Biochemist: The target is an acylphosphatase from an unclassified Bacteroidota, with this sequence: MNSVSRVRIVITGNAQRVGFRHRAFQAAVALGITGKAMYVDQSLVIEAEGNDSDLGMFISWCHKGPAGSVIDNIEVVAIEKLHSKSFDIVSGVLAAKPLVTINV

The starting binder is a nanobody, numbered sequentially along its chain: QVQLQESGGGLVQAGGSLRLSCAASGSLLSIYLMGWYRQAPGKQRELVAAISVRERWYYANSVKGRFTISRDNAANTVYLQMNSLKPEDTAVYYCNVFVFRDNNGNIDYWGQGTQVTVSS

Predicted complex (target, then binder):
Amino acid sequence: MNSVSRVRIVITGNAQRVGFRHRAFQAAVALGITGKAMYVDQSLVIEAEGNDSDLGMFISWCHKGPAGSVIDNIEVVAIEKLHSKSFDIVSGVLAAKPLVTINV
Amino acid sequence: QVQLQESGGGLVQAGGSLRLSCAASGSLLSIYLMGWYRQAPGKQRELVAAISVRERWYYANSVKGRFTISRDNAANTVYLQMNSLKPEDTAVYYCNVFVFRDNNGNIDYWGQGTQVTVSS
């Protein structure tokens, strides 16, 4: 099973309060997953790339999260591979761009 | 449980080198991440470098090109070679083992810390 896939995972809940981004980084690197993790407003956004077996374990882990997690919603969407070589933490909390463009 | 033994810290002049080591013993699972965090006075603990059993590496931007992490799988030991040391690298360095478990909160094990002091 050598197929490589990439997903975007969007998690809402108490992710910032439980340090979910850092724990996701630890889990990803332990599994050999590449990509990035960042907080966007109240969401944790993860792009994760790896072989299907390891990626499946990572996604399963994300559904539970670190101790104390409360997950209000989790969305997982397949996205195009970027052939990332590392798993990066994007520091801080980013503001989401408007989801609805007024006047379009 | 996992026990960690660290060594290699000390006092060094700017531009010098040190090598930290961390040996893990006890009950490790097949999937884990070993590495170092550091904490300078008045600052939060930060990840410096880490290496997994899956041949993945991480380095903080501030240490890329100067520090090298490596692992001896047979001895469950990880090394941090620190070259071109700067006063800003002064901190207590803590070995960490993160043990992955796919269905719950994961467990960190921490060393006692070793002081690294870089004089200008």

How does it sit?

Structural biologist: Every structure and outcome here is a prediction, with no binding measurements behind it. The nanobody covers the target helix from His22 to Leu31. CDR1's Ile31 and Leu33 and CDR3's Phe98 and Phe100 supply nonpolar contacts, while framework Tyr37 hydrogen-bonds to target His22 and Gln26. CDR2 binds the backbone at the helix's end, and binder Arg54 and Asp108 form salt bridges with target Asp54 and Arg23, respectively.

Biochemist: Each round is compared with the best design so far, the reference. What about Ser52Tyr with Asn103Ile? Ser52 in CDR2 contacts target Val29 and Ala30, hydrogen-bonding to Val29's backbone; Asn103 in CDR3 grazes target Lys64.

Structural biologist: Predicted binding is much weaker, and the model finds no reliable pose. Tyrosine may be too bulky so near the helix, though either mutation could be responsible.

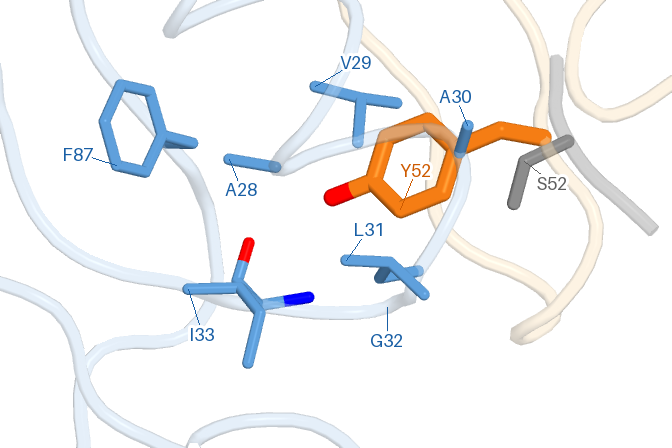
Ser52Tyr overlaid on the earlier pose near target Val29 and Ala30, with the old side chain gray, the new one orange and target residues blue. The close-ups each come from a single predicted structure, whose polar contacts are dashed; the text goes by what most predictions agree on, which may be fewer bonds.

Biochemist: And Tyr58Phe, where the CDR2 tyrosine rests against target Phe25?

Structural biologist: Predicted affinity is lower. Phenylalanine still meets Phe25, while binder Leu47 loses target His22. The contacts don't reveal why removing the hydroxyl matters.

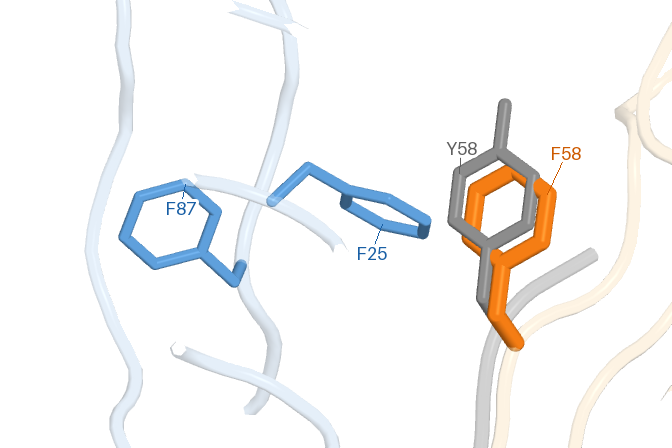
Tyr58Phe with target Phe25 and Phe87.

Biochemist: Take Phe98His, Asn103Arg and Asp108Tyr. Phe98 lies on target Gln26 and Ala27, Asn103 brushes Lys64, and Asp108 binds Arg23 and Gln26.

Structural biologist: By the model, that variant is far less likely to bind, and its placement is uncertain. Making a nonpolar contact more polar while removing a salt bridge could both contribute.

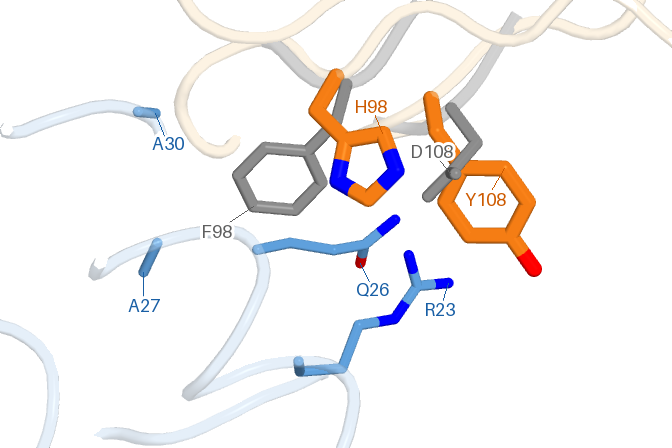
Phe98His and Asp108Tyr overlaid on the earlier pose near target Arg23, Gln26 and Ala27.

Biochemist: How do Leu33Arg, Tyr58Asp and Asn103Pro fare? Leu33 covers target Gln26, Val29 and Ala30; Tyr58 meets Phe25, and Asn103 skims Lys64.

Structural biologist: The modelled interface deteriorates sharply, leaving no dependable pose. Charges probably suit these largely nonpolar sites poorly, and proline may constrain CDR3.

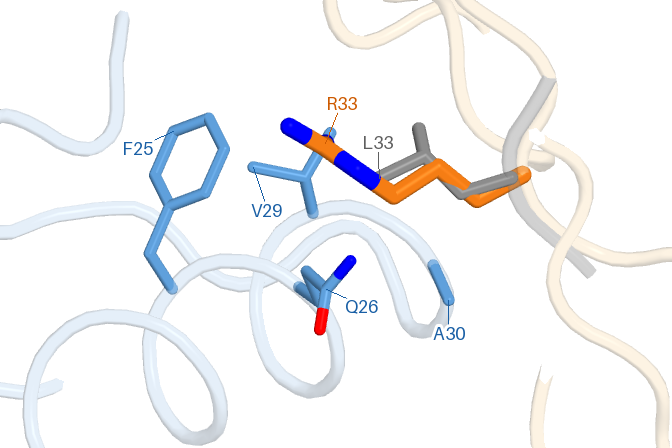
Leu33Arg overlaid on the earlier pose near target Gln26, Val29 and Ala30.

Biochemist: What of Tyr58Thr, Phe98Leu and Asn103Leu, replacing the residues on target Phe25, on Gln26 and Ala27, and beside Lys64?

Structural biologist: Predicted binding is greatly reduced, with no settled pose. Leucine may cover the helix less well than Phe98's flat ring, but that mutation isn't isolated.

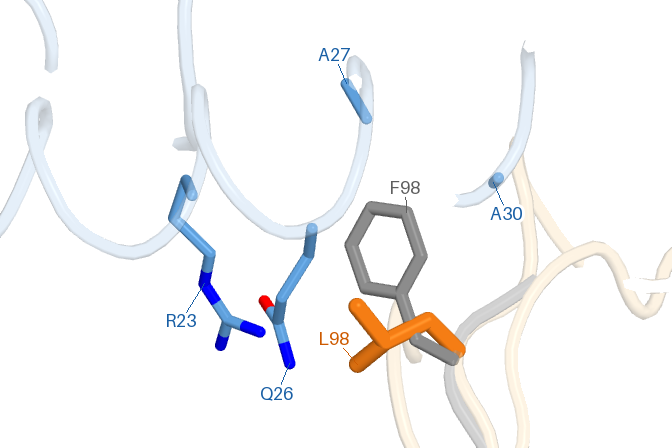
Phe98Leu overlaid on the earlier pose near target Gln26 and Ala27.

Biochemist: And Asn104Gly? This CDR3 asparagine only grazes target Trp61 and Gly65.

Structural biologist: Predicted binding is stronger, so Gly104 enters the reference. It too makes only glancing contacts, but binder Asp102 gains a backbone hydrogen bond with target Ser60, while Leu47 loses target His22. Glycine may allow a turn that seats the loop better.

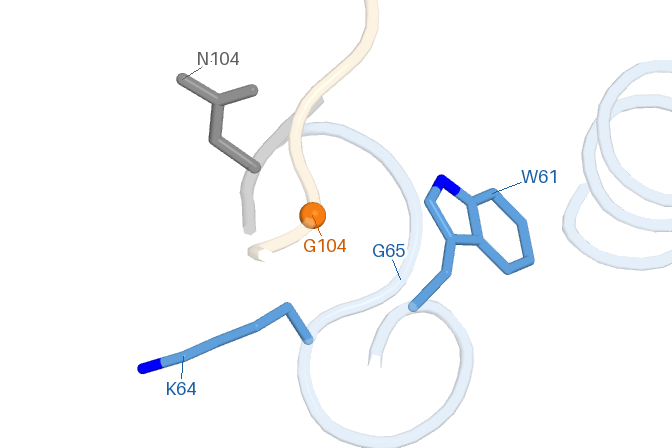
Asn104Gly with target Trp61, Lys64 and Gly65.

Biochemist: Consider Asn106Arg with Asp108Ser. In this reference, Asn106 lies against target Arg23 and Pro66, and Asp108 pairs with Arg23.

Structural biologist: Predicted affinity is far lower, and no convincing pose emerges. Adding a positive charge near Arg23 while removing its negative partner plausibly causes repulsion.

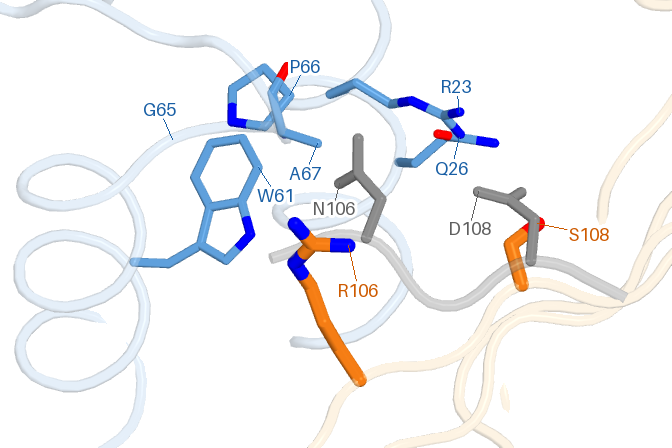
Asn106Arg and Asp108Ser overlaid on the earlier pose near target Arg23, Gln26 and Pro66.

Biochemist: What about Tyr58Met with Asn96Tyr? Tyr58 sits on target Phe25, and Asn96 in CDR3 just reaches Gln26.

Structural biologist: The model rates it less likely to bind. Met58 touches target Phe25 and Val29, Tyr96 hydrogen-bonds to Gln26, and Phe98 gains Ala30, although binder Asn106 loses Arg23. Those gains leave the decline unexplained.

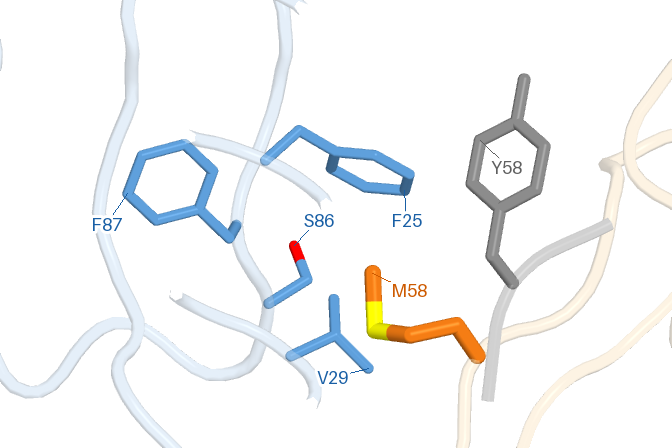
Tyr58Met with target Phe25, Val29 and Phe87.

Biochemist: Take Tyr58Asn, Asn106Ser and Asp108Asn. The old residues contact target Phe25, Arg23 with Pro66, and Arg23's charge, respectively.

Structural biologist: The modelled interface improves, and all three mutations carry forward. Asn58 keeps target Phe25, Ser106 hydrogen-bonds to Trp61, and Asn108 and Asn96 hydrogen-bond to Gln26. Binder Phe100 trades target Met57 for Ala30. The Arg23 salt bridge goes, as do the hydrogen bonds from binder Ser52 and Asp102. The new polar contacts may outweigh those losses, but no single mutation can be credited.

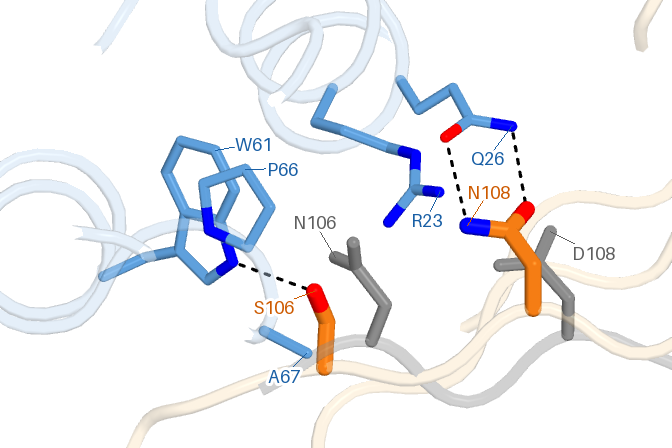
Asn106Ser and Asp108Asn with target Arg23, Gln26 and Trp61.

Biochemist: And Ile31Arg with Leu33Met in CDR1? Ile31 touches target Ala30, Leu31 and Met57; Leu33 covers Gln26, Val29 and Ala30.

Structural biologist: Predicted binding is much weaker. Arg31 forms a salt bridge with target Asp54 but leaves Ala30, and Met33 keeps leucine's partners. Binder Ser52 and Asn58 gain hydrogen bonds to the target backbone, while Arg54 loses its own. Two arginines beside one aspartate may compete.

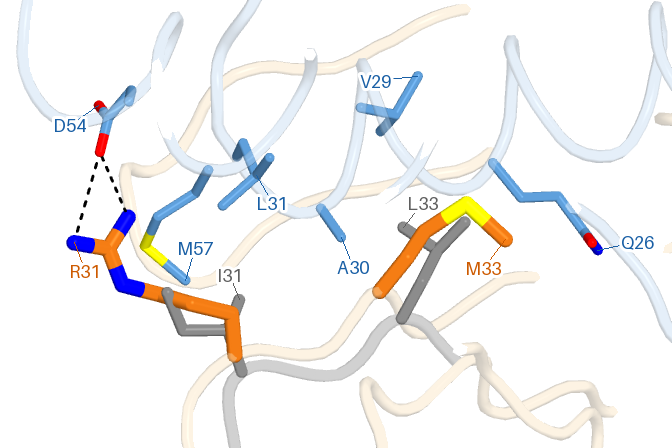
Ile31Arg and Leu33Met with target Val29, Ala30, Leu31 and Asp54.

Biochemist: How about Arg54Phe with Asn108Ile? Arg54 binds target Asp54 and the Leu31 backbone, and Asn108 hydrogen-bonds to Gln26.

Structural biologist: Predicted binding is sharply reduced, without a trustworthy pose. Neither new side chain can hydrogen-bond, so the likely cost is losing polar anchors in both CDR2 and CDR3.

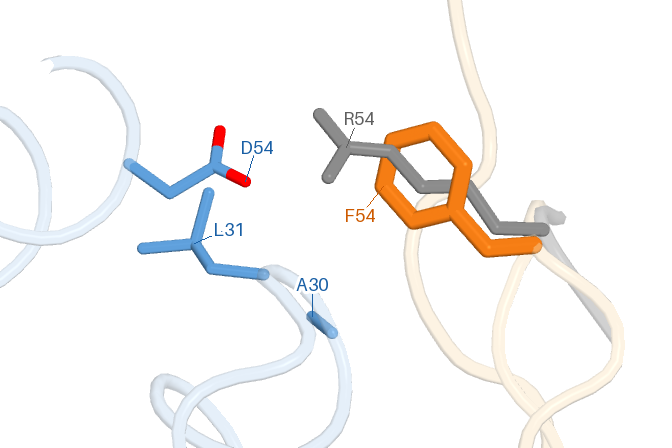
Arg54Phe overlaid on the earlier pose near target Leu31 and Asp54.

Biochemist: What happens with Leu33Met and Phe100Val? Leu33 lies on target Gln26, Val29 and Ala30, while Phe100 spans Ala27, Ala30, Leu31 and Trp61.

Structural biologist: Predicted affinity is lower. Met33 retains its partners, but Val100 reaches only Ala27 and Leu31, and binder Ser52 shifts from Ala30 to Val29. Valine seems too short to reach Trp61, though its share of the decline is unclear.

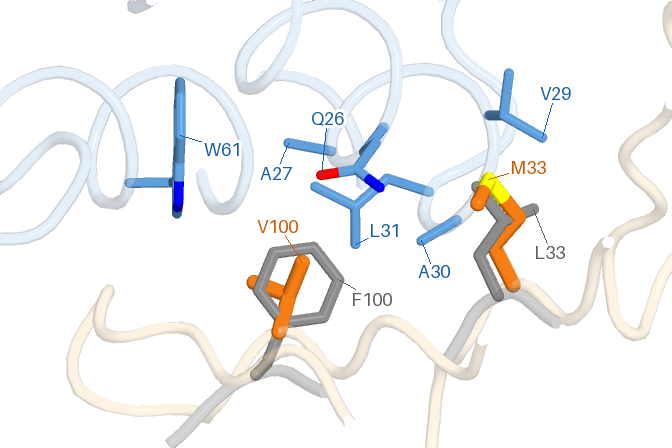
Leu33Met and Phe100Val with target Ala27, Ala30, Leu31 and Trp61.

Biochemist: Consider Ile31Leu with Asn108Ala. Ile31 meets target Ala30, Leu31 and Met57, and Asn108 binds Gln26.

Structural biologist: This is much less likely to bind, according to the model, which cannot place it reliably. Alanine cannot keep the Gln26 hydrogen bond, and leucine's different branching may also matter.

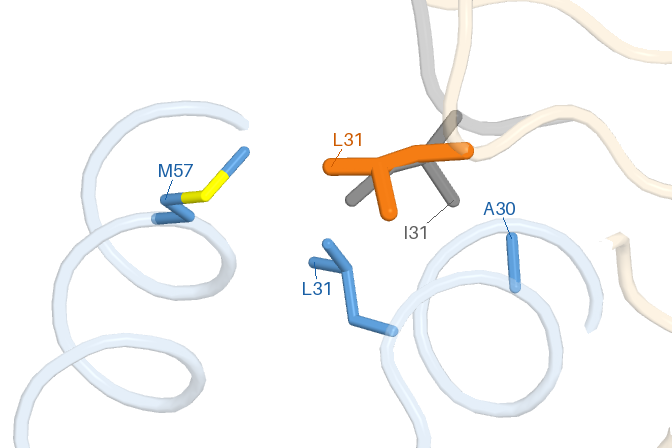
Ile31Leu with target Ala30, Leu31 and Met57.

Biochemist: And Arg54Asn with Gly104His? Arg54 holds target Leu31 and Asp54; Gly104 skims Ser60, Trp61 and Lys64.

Structural biologist: The modelled interface deteriorates greatly. Binder Asn54 makes no lasting contact, although His104 rests on target Ser60 and Asn58 hydrogen-bonds to the target's Phe87 backbone. Asparagine lacks arginine's reach and charge, and histidine may undo glycine's flexibility.

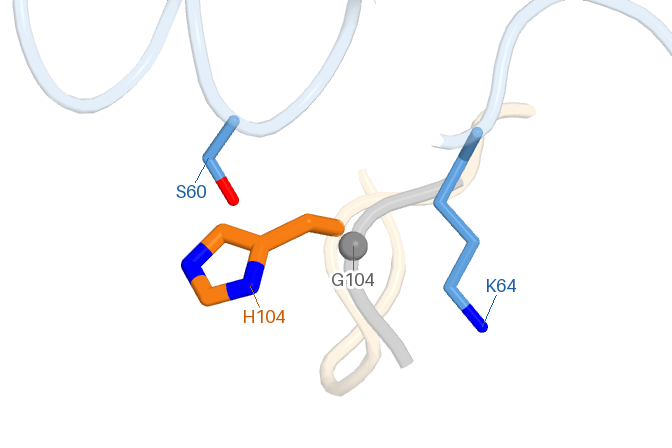
Gly104His with target Ser60 and Lys64.

Biochemist: What of Leu33Ile with Asn103Tyr? Leu33 contacts target Gln26, Val29 and Ala30, and Asn103 brushes Lys64.

Structural biologist: Predicted affinity is much lower, and the pose is unresolved. Isoleucine branches nearer the backbone and may fit the helix poorly, though the tyrosine could also be responsible.

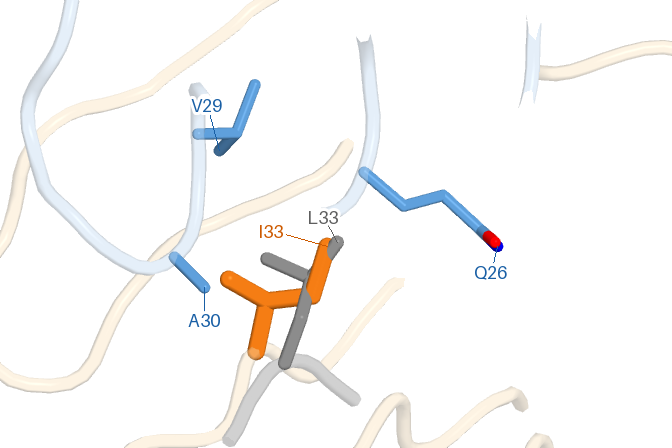
Leu33Ile with target Gln26, Val29 and Ala30.

Biochemist: And Leu33Met alone, on that same patch of target Gln26, Val29 and Ala30?

Structural biologist: Predicted binding is weaker. Methionine keeps these contacts, and binder Ser52 and Asn58 gain hydrogen bonds to the target backbone, but Arg54 loses its bond to target Leu31. Leucine's shape apparently fits better. The larger drop when Ile31Arg accompanied this mutation suggests that arginine added its own cost.

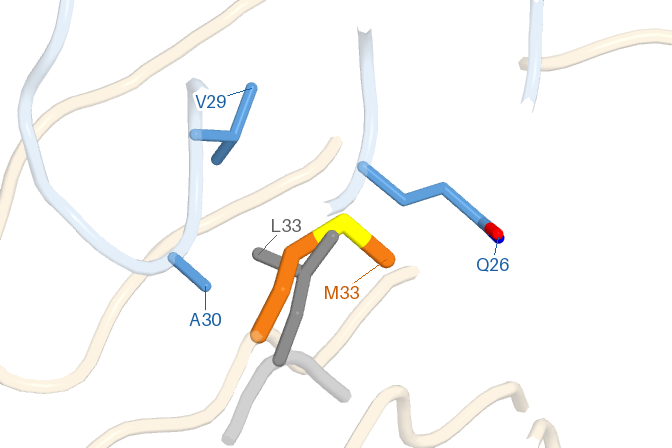
Leu33Met with target Gln26, Val29 and Ala30.

Biochemist: How does Leu33Val do against those same target residues?

Structural biologist: Predicted binding is greatly reduced. Valine touches only Val29, and binder Ser52 moves from Ala30 to Val29. The shorter side chain probably leaves a gap over the helix.

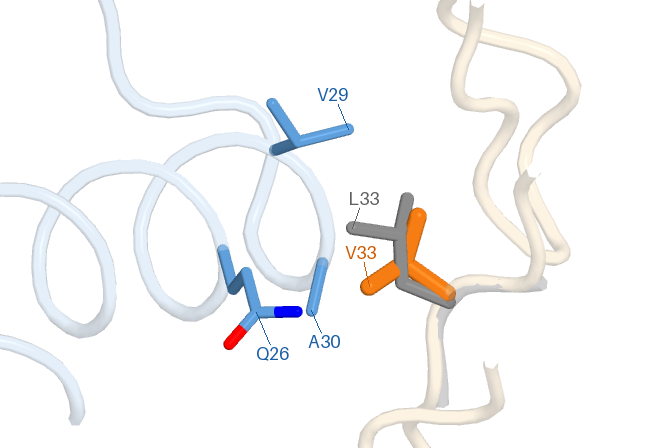
Leu33Val with target Gln26, Val29 and Ala30.

Biochemist: Take Gly105Leu with Asn108Ser. Gly105 in CDR3 grazes target Trp61 and Lys64, and Asn108 hydrogen-bonds to Gln26.

Structural biologist: The model finds it far less likely to bind and offers no firm pose. Leucine may crowd the loop, and serine may fall short of Gln26.

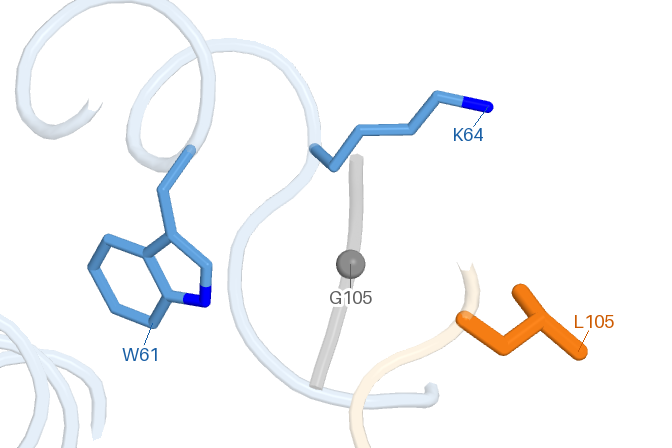
Gly105Leu overlaid on the earlier pose near target Trp61 and Lys64.

Biochemist: What about Ser52Asn with Arg101Asp? Ser52 now rests only on target Ala30, and Arg101 in CDR3 has no consistent target contact.

Structural biologist: Predicted affinity is higher, making this the reference. Asn52 keeps Ala30 and restores the hydrogen bond to the target's Val29 backbone, while binder Phe98 gains Ala30. Asparagine's extra reach may help. Asp101 makes no lasting contact either, but an effect through charge or loop shape remains possible.

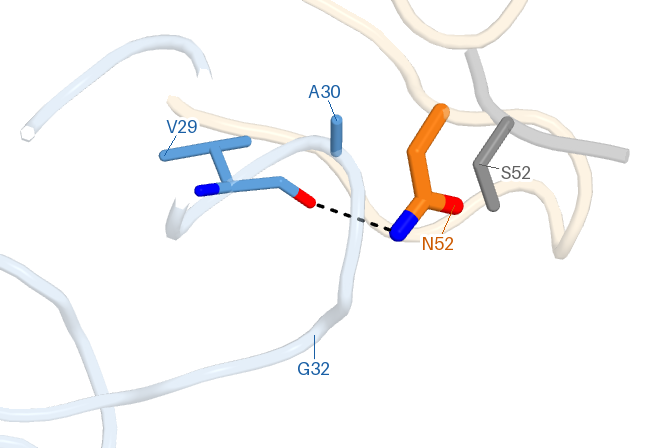
Ser52Asn with target Val29, Ala30 and Gly32.

Biochemist: Which design comes out best overall?

Structural biologist: That one, carrying Ser52Asn, Tyr58Asn, Arg101Asp, Asn104Gly, Asn106Ser and Asp108Asn. Its predicted binding is much stronger than the starting design's, and its interface is confidently modelled. Its sequence is: QVQLQESGGGLVQAGGSLRLSCAASGSLLSIYLMGWYRQAPGKQRELVAAINVRERWNYANSVKGRFTISRDNAANTVYLQMNSLKPEDTAVYYCNVFVFDDNGGSINYWGQGTQVTVSS

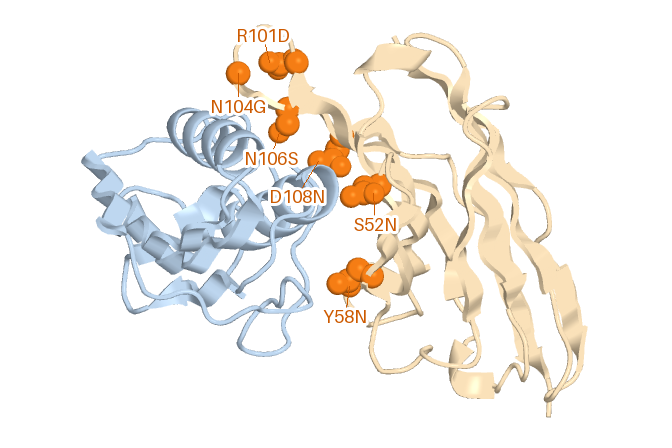
The whole final complex, with the target pale blue, the binder pale orange and side chains that differ from the start as orange spheres.

Biochemist: So what does this target want from a binder?

Structural biologist: The predictions favor close nonpolar cover of the helix around target Ala27, Val29, Ala30 and Leu31. Binder Leu33, Phe98 and Phe100 provide it, with Phe100 extending to target Trp61. Leucine at 33 has the clearest support, since methionine and valine each do worse alone.

Around that core, they favor polar side chains of suitable reach. Binder Tyr37, Asn96 and Asn108 hydrogen-bond to target Gln26, Ser106 to Trp61, and Asn52 to the Val29 backbone. Binder Arg54 holds target Asp54 and the Leu31 backbone, while Leu47 and Asn58 cover target Phe25. Glycine suits binder position 104, next to Asn103 and its backbone hydrogen bond with target Lys64.

The predictions discourage shrinking or charging the nonpolar core, replacing Arg54, adding bulk at binder positions 52 and 103 to 106, and removing the amide at 108, though most of that evidence comes from combined mutations. An added contact is no guarantee either: several variants gain hydrogen bonds or a salt bridge and still have weaker predicted binding.